An aspartate on a helix of the target, a DUF503 domain-containing protein from a Chloroflexota bacterium, is the landmark of this site. The starting nanobody hydrogen-bonds to it through CDR2, beside a patch of leucines and alanines.

Target sequence: MTSKGAPLCSRAPQIPRMIMKSCVNWSKMNSFLAAKVVIGVARIVLHVPESGSLKSKRQVVSGLLRRLRQELKVAAAEVGELDRWQLAEIAIVTVSGDGRQADRVLAAALAFVEAHADGAQVTDVSTELLPL

Starting nanobody: QVQLVESGGGLVQAGGSLRLSCAASGISLRALNSAWYRQDPGKQRALVARIGLTGYTDYDDSVKGRFTISRDNAKNTVHLQMNSLKPEDTAVYYCNAEFGGSGGDYWGQGTQVTVSS

Modelled complex:
């Protein structure tokens, strides 16, 4: 009796029939079921000390959001502190099949914000990875 | 101006534990990927463990379950808890920090870990 090098059916959900002749598709189904969708979210609070109006704050923030979308291919929006002249909260969202890649994208986005928020400062950051 | 300083290496018997520390100055680790690499004589540096912005961790298969990477943003440090050490874990260990993507790389000077049988 060989220890068999391919116990594919033993790793799949229990099949009702006692004969495992139909388990040839289990490895293909496991490949699809093993795929993961991971959403990465960052919330970043910006202080814009040189802004004297909602209009000037929004121009600074909207410029940053446009570049985030274009250069990093992330979704981005202002989501908080909308009525404050010198504060903004932005959210950045990415999707990947891999939590490591989602984490890398969020790190690049934060680095981008810190490098290109000339005249604004990051004052708070929170992040989350959401497996689906 | 940017400096990474490792500590916590030394000689330990097999089955023992060590905790490596990496203190950063001149740069904040909160926005960087941090990692530990090892180098065997005559070989290229190899990734041991990585921790990202969100706290996502990734390990070489040979150390999974034995090593734990962690970051303390308040102290600006990264740590490698090394448990159940084996003689093959003997190497120079380097702290590394990099921006996400292909930004700048920063390296420490390394700390020797020696595991005797």
């Amino acid at each position: 009796m060989t220890s068999k090098g391919a116990p594919l059916c033993s790793r799949a959900p229990q099949i009702p029939r006692m004969i495992m002749k139909s388990c040839v598709n289990w490895s293909k189904m496991n490949s699809f079921l093993a795929a993961k969708v991971v959403i990465g979210v960052a919330r970043i609070v910006l202080h814009v000390p040189e802004s004297g109006s909602l209009k000037s704050k929004r121009q600074v923030v909207s410029g940053l959001l446009r570049r985030l979308r274009q250069e990093l291919k992330v979704a981005a929006a202002e989501v908080g502190e909308l009525d404050r002249w010198q504060l903004a909260e932005i959210a950045i969202v990415t999707v990947s099949g891999d939590g490591r890649q989602a984490d890398r994208v969020l790190a690049a986005a934060l680095a981008f914000v810190e490098a290109h928020a000339d005249g604004a400062q990051v004052t708070d950051v929170s992040t989350e990875l959401l497996p689906l | 101006q940017v400096q990474l300083v490792e500590s916590g290496g030394g000689l330990v018997q097999a089955g023992g534990s060590l905790r490596l520390s990496c203190a950063a100055s001149g740069i904040s680790l909160r926005a960087l990927n941090s990692a530990w690499y090892r180098q065997d004589p005559g070989k290229q540096r190899a990734l041991v463990a990585r921790i990202g912005l969100t706290g996502y961790t990734d390990y070489d298969d040979s150390v999974k379950g034995r090593f734990t990477i962690s970051r303390d943003n308040a102290k600006n440090t990264v740590h490698l808890q090394m448990n159940s050490l084996k003689p093959e874990d003997t190497a120079v260990y380097y702290c590394n920090a990099e921006f996400g993507g292909s930004g700048g790389d920063y390296w420490g000077q390394g700390t020797q870990v020696t595991v005797s049988s």

Every structure here is computed, and each mutation's effect is read from the predicted interface rather than measured. Numbering is sequential along each chain, not by an antibody scheme.

Initially, binder Leu53 and Thr54 hold that aspartate, Asp103. Binder Tyr56 lies against target Gly99, Arg100, Asp103 and Leu129, while binder Asp58 and Arg30 form salt bridges with target Arg100 and Glu114, respectively. Each mutant is built from, and compared with, the best design so far, called the template.

## Mutant 1

With Arg30Ile, Ala31Gly, Phe99Tyr and Gly103Leu, computed binding goes down. In the template, binder Arg30 pairs with target Glu114 and binder Ala31 rests on target Leu110. The mutations remove that charge and that methyl group while enlarging CDR3. No reliable pose emerges, so the cause stays open.

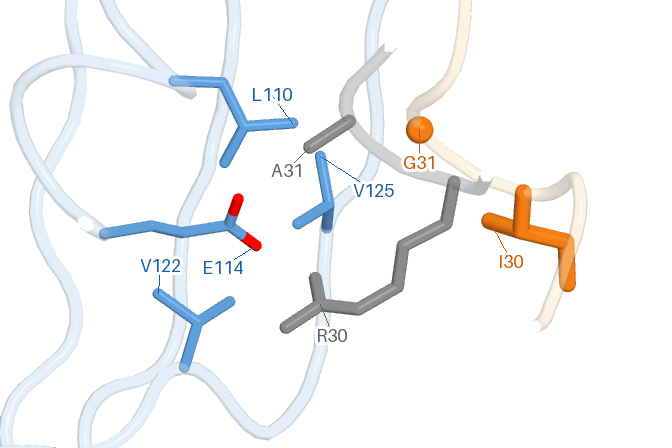
Arg30Ile and Ala31Gly near target Leu110 and Glu114, with old side chains gray, new ones orange and target residues blue. Throughout, dashed lines are the polar contacts of just the one model drawn; some don't hold up in repeat predictions, and the text doesn't count them.

## Mutant 2

Arg50Ser, Gly52Ala and Tyr56Arg make the modelled interaction much weaker. Binder Arg50 sits near target Arg100 and Arg104, so serine might ease repulsion. However, Tyr56Arg swaps a well-packed ring for a new positive charge beside target Arg100. That plausibly outweighs any relief, though the mutant cannot be placed with confidence.

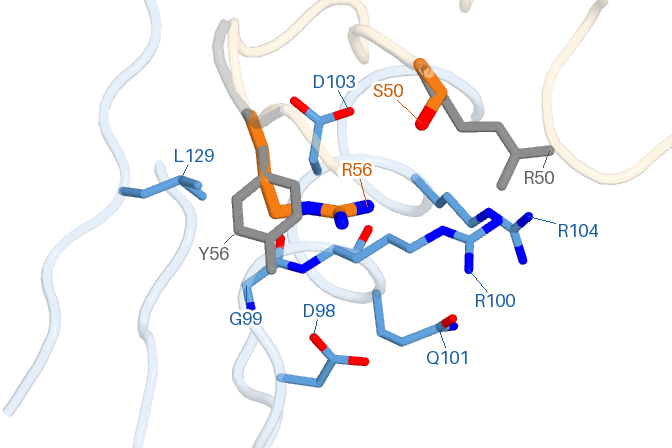
Tyr56Arg and Arg50Ser overlaid on the template's pose, near target Arg100, Asp103 and Arg104.

## Mutant 3

The predicted effect of Arg30Ile, Leu53Phe, Glu98Tyr and Gly100Arg is strongly negative. Binder Leu53 fits against target Leu106, Ala107, Leu110 and Thr127, and binder Gly100 grazes the helix around target Arg104. A rigid ring and a long cation may crowd these spots, but there is no dependable structure to check.

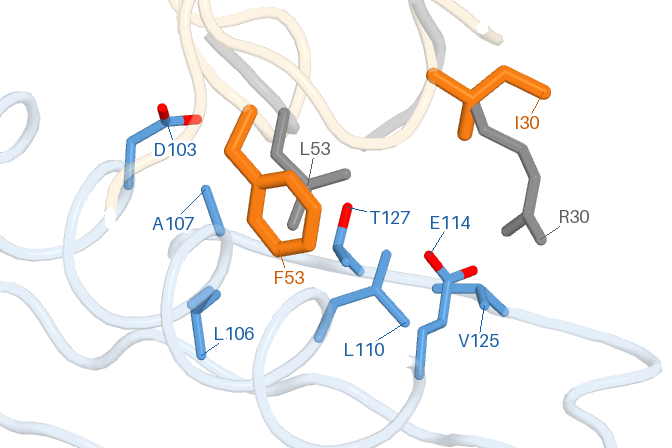
Leu53Phe and Arg30Ile superimposed on the template's pose, with target Leu106, Leu110 and Glu114.

## Mutant 4

Combining Arg30Ile, Asn33Asp, Thr54Val and Gly100Asn weakens the modelled interaction. Valine has threonine's shape but lacks the hydroxyl that binder Thr54 can offer target Asp103, and Asn33Asp puts a negative charge near the same carboxylate. Either could hurt, although the new contacts are uncertain.

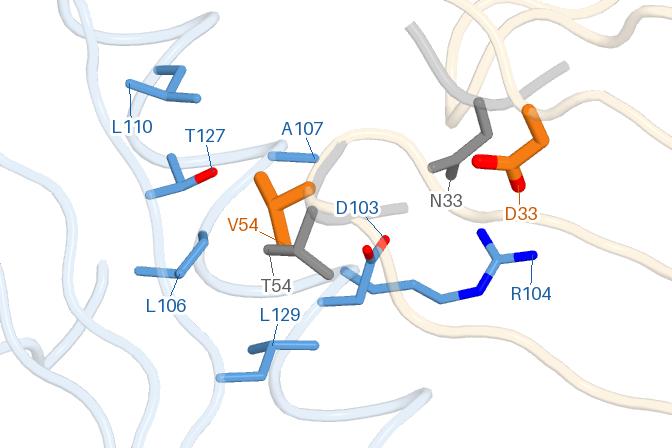
Thr54Val and Asn33Asp beside target Asp103, Arg104 and Thr127.

## Mutant 5

For Thr54Ser, Gly55Asp, Tyr56Phe and Gly100Phe, computed binding falls sharply. Serine drops a methyl from binder Thr54, which nestles against target Thr127 and Leu129, and phenylalanine keeps the ring of binder Tyr56 without its hydroxyl. The glycine replacements look more drastic, adding an acid near target Asp103 and bulk against the helix. Without a trustworthy pose, these remain suspects.

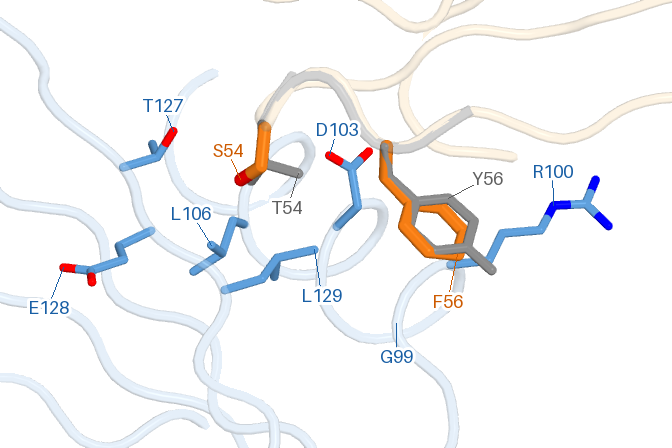
Tyr56Phe and Thr54Ser placed on the template's pose, near target Arg100, Asp103 and Leu129.

## Mutant 6

Asn33Ile with Ser34Met has a positive predicted effect, and both enter the template. Binder Asn33 only brushes the helix, whereas isoleucine packs against target Arg104 and Ala107. A nonpolar side chain should suit alanine's methyl and arginine's hydrocarbon stem. Position 34 makes no consistent contact before or after, though it could act indirectly.

Elsewhere, binder Glu98 gains a salt bridge to target Arg104, binder Arg30 a hydrogen bond to the backbone of target Val122, and binder Leu53 a backbone hydrogen bond with target Thr127.

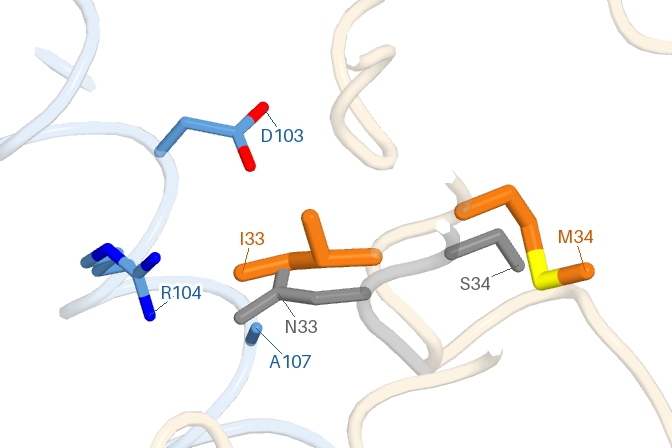
Asn33Ile and Ser34Met with target Asp103, Arg104 and Ala107.

## Mutant 7

After Arg30Val, Gly52Asn and Asp58Trp, the modelled interaction gets far weaker. The binder gives up the charges that pair with target Glu114 and Arg100, and adds a side chain where its Gly52 skims target Asp103. Lost pairing or crowding could be responsible, but no settled pose distinguishes them.

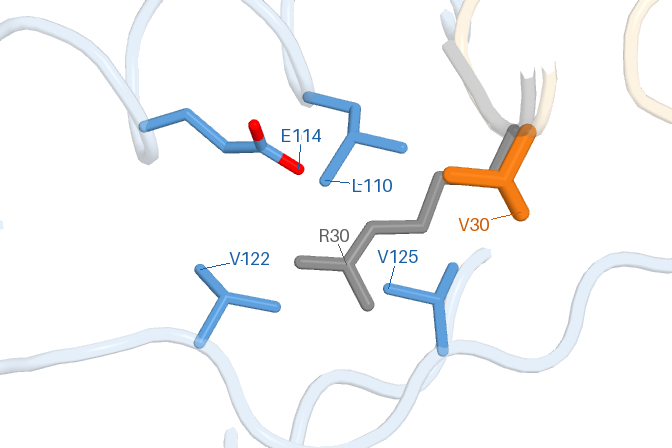
Arg30Val overlaid on the template's pose, beside target Glu114, Val122 and Val125.

## Mutant 8

Arg30Ile, Leu53Ile and Gly103Met send computed binding up by a large margin, and this becomes the template. Binder Ile30 still touches target Val125 but loses arginine's links to Glu114 and Val122, so those are evidently dispensable here. Binder Ile53 keeps the backbone hydrogen bonds with target Asp103 and Thr127 and the packing against Leu106 and Ala107. Binder Met103, like the glycine before it, has no stable partner.

The contacts do not explain so large a gain. Arg30Ile also appears in mutants 1, 3 and 4, which shows how little a combined result says about any one mutation.

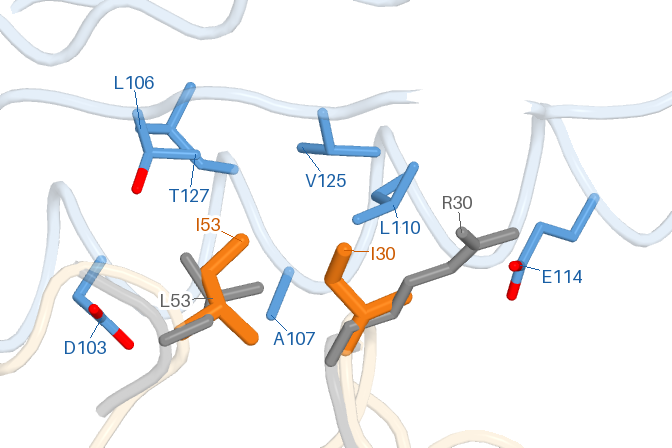
Leu53Ile and Arg30Ile near target Leu106, Ala107 and Val125.

## Mutant 9

Ile30Leu, Ile53Thr, Thr54Ser and Gly100Ile have a large negative predicted effect. Threonine at binder position 53 brings a hydroxyl to the nonpolar target Leu106 and Ala107, serine trims the neighbouring packing, and isoleucine adds bulk where CDR3 passes the helix. Any of these might contribute, and the binding geometry is unresolved.

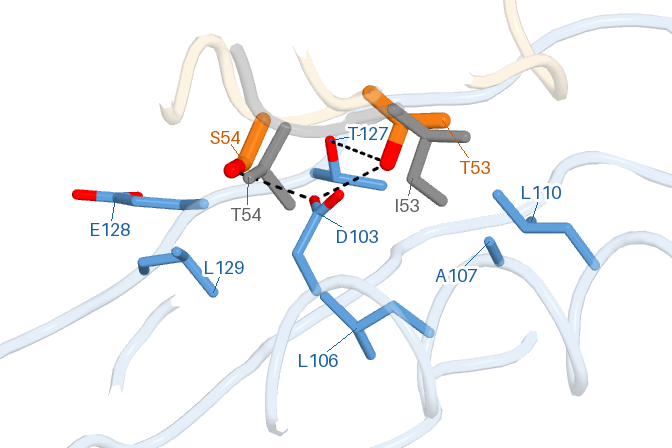
Thr54Ser and Ile53Thr among target Asp103, Leu106, Ala107 and Thr127.

## Mutant 10

With Ala31Gly, Phe99Arg, Ser102Gly and Asp105Glu, the modelled interaction gets stronger, and all four are carried forward. Binder Phe99 hardly reaches target Ala111, whereas arginine lies against it and forms a salt bridge with target Glu114. That is a likely contributor, though it is not tested alone. Binder Gly31 retains only slight contact with target Leu110, and positions 102 and 105 still have no regular partner.

Binder Met103 now packs against target Ala111, and binder Ile53 against Thr127. In exchange, target Arg104 loses its packing with binder Ile33 and its salt bridge with binder Glu98.

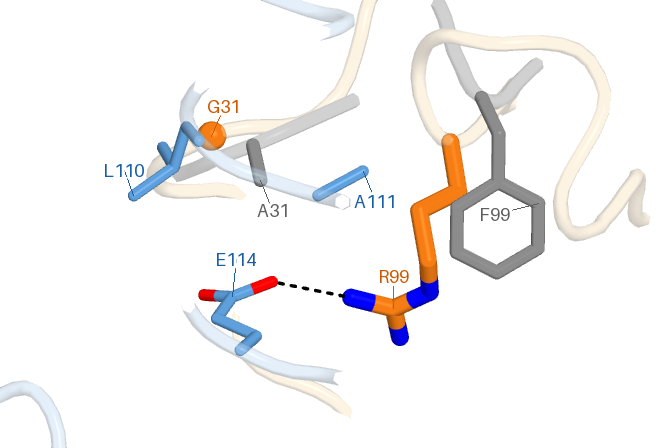
Ala31Gly and Phe99Arg with target Leu110, Ala111 and Glu114.

## Mutant 11

Ile33Val, Thr54Gly, Tyr56Arg and Gly100Ser lower computed binding steeply. Glycine removes the side chain that binder Thr54 sets against target Asp103, Thr127 and Leu129, and arginine again replaces the ring beside target Arg100. No convincing pose results, but damage to this CDR2 cluster is a reasonable reading.

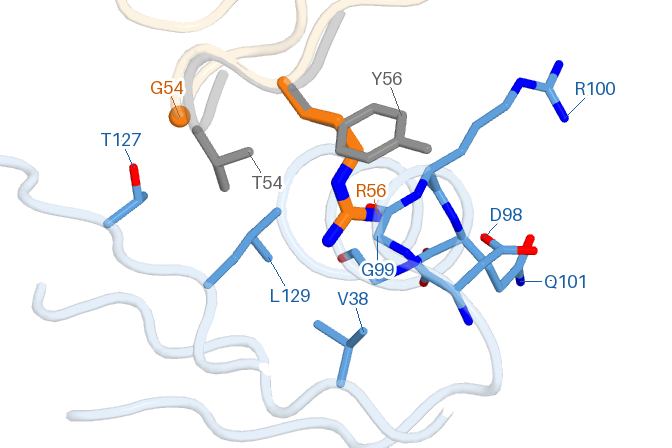
Tyr56Arg and Thr54Gly superimposed on the template's pose, near target Gly99, Arg100 and Leu129.

## Mutant 12

The predicted effect of Gly52Glu, Glu98Asp and Gly100Ser is heavily negative. All three binder positions touch the target only lightly in the template, but a glycine with little contact may still have little room. Glutamate at 52 could both crowd and repel target Asp103, although the mutant's placement is too uncertain to confirm this.

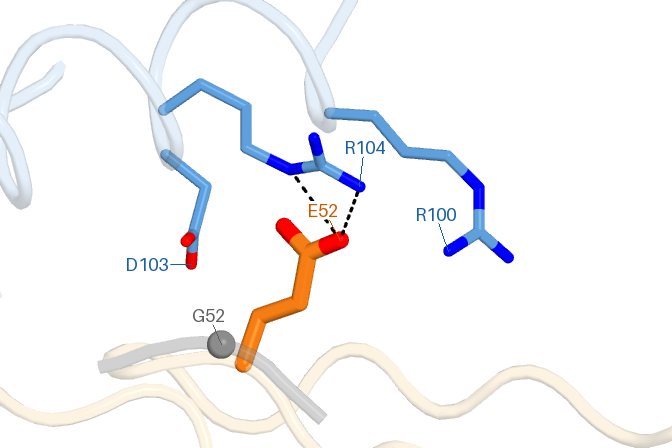
Gly52Glu beside target Arg100, Asp103 and Arg104.

## Mutant 13

Gly31Ala plus Gly100Arg leaves the modelled interaction much weaker. Binder Ala31 regains target Leu110, binder Ile33 regains target Arg104, and the new arginine settles on target Ala111. However, binder Arg99 and Met103 both lose their packing there, and the salt bridge to target Glu114 disappears. Since earlier templates accommodate Ala31, the likelier culprit is the arginine displacing its CDR3 neighbours.

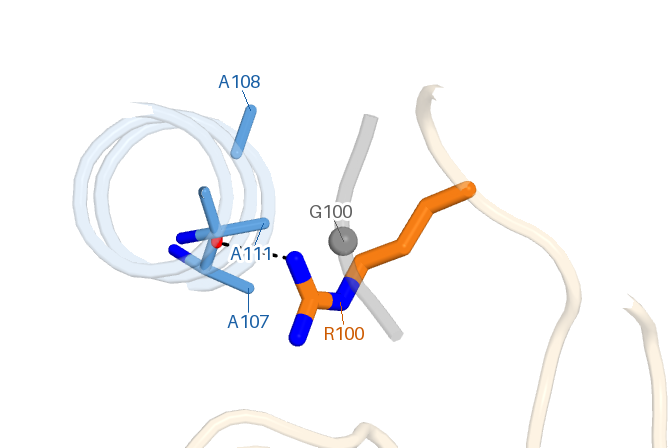
Gly100Arg with target Ala107, Ala108 and Ala111.

## Mutant 14

Pairing Ile53Phe with Gly100Arg takes computed binding far down. The ring replaces a compact side chain on target Leu106 and Ala107, and the arginine replaces a glycine facing the helix's alanines. As in mutant 3, which shares both new residues, there is no credible pose. Phenylalanine's own cost cannot be separated from arginine's.

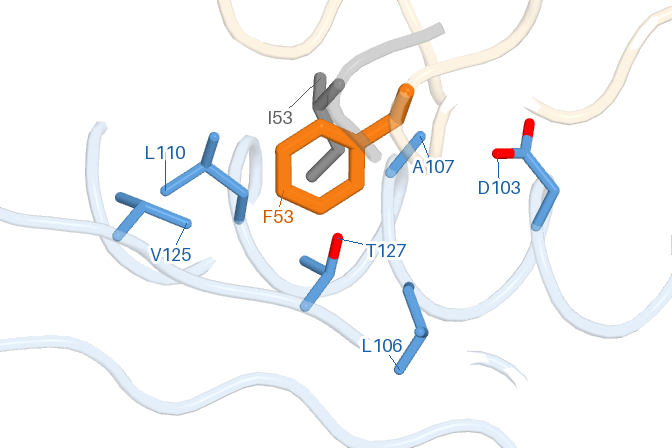
Ile53Phe near target Leu106, Ala107, Leu110 and Thr127.

## Mutant 15

Tyr56Gln and Glu98Gln have a negative predicted effect, so the template stands. Binder Gln56 still meets target Gly99 and Asp103 but loses Arg100 and Leu129, suggesting that the broad ring covers surface a slimmer amide cannot. Binder position 98 also loses its faint contact with target Arg104, and binder Arg99 no longer rests on target Ala111.

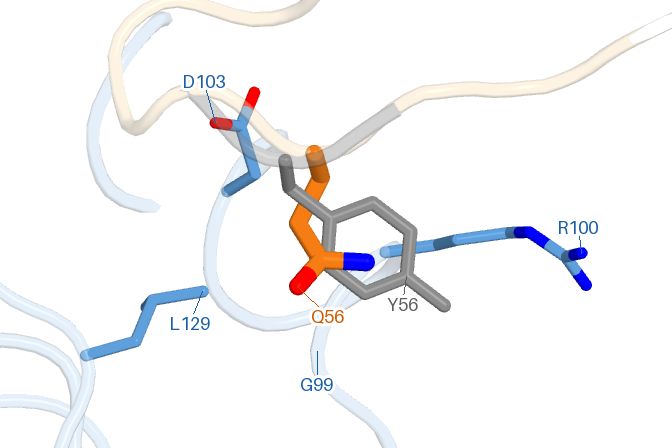
Tyr56Gln with target Gly99, Arg100, Asp103 and Leu129.

## The resulting design

The best design is mutant 10, whose predicted binding is far stronger than the starting nanobody's, with a confidently modelled interface. It carries Arg30Ile, Ala31Gly, Asn33Ile, Ser34Met, Leu53Ile, Phe99Arg, Ser102Gly, Gly103Met and Asp105Glu.

Final sequence: QVQLVESGGGLVQAGGSLRLSCAASGISLIGLIMAWYRQDPGKQRALVARIGITGYTDYDDSVKGRFTISRDNAKNTVHLQMNSLKPEDTAVYYCNAERGGGMGEYWGQGTQVTVSS

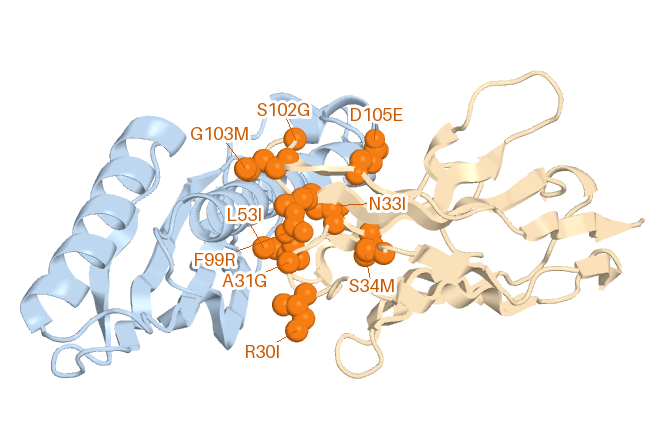
The final complex, with the target pale blue, the binder pale orange and side chains that differ from the start as orange spheres.

The predictions favor a binder anchored on target Asp103 through CDR2. That means an aliphatic Ile53 against target Leu106 and Ala107, a hydrogen-bonding Thr54, an aromatic Tyr56 reaching target Arg100 and Leu129, and an acidic Asp58 paired with that arginine. Further along the helix, they favor nonpolar binder Ile33 and Met103 on target Ala107 and Ala111, respectively, and a positive binder Arg99 opposite target Glu114.

They also favor keeping glycine at binder positions 52 and 100, and avoiding acids near target Asp103, arginine at binder position 56, and aromatic or polar side chains at 53. Because every mutant combines several mutations, each of these preferences is an inference.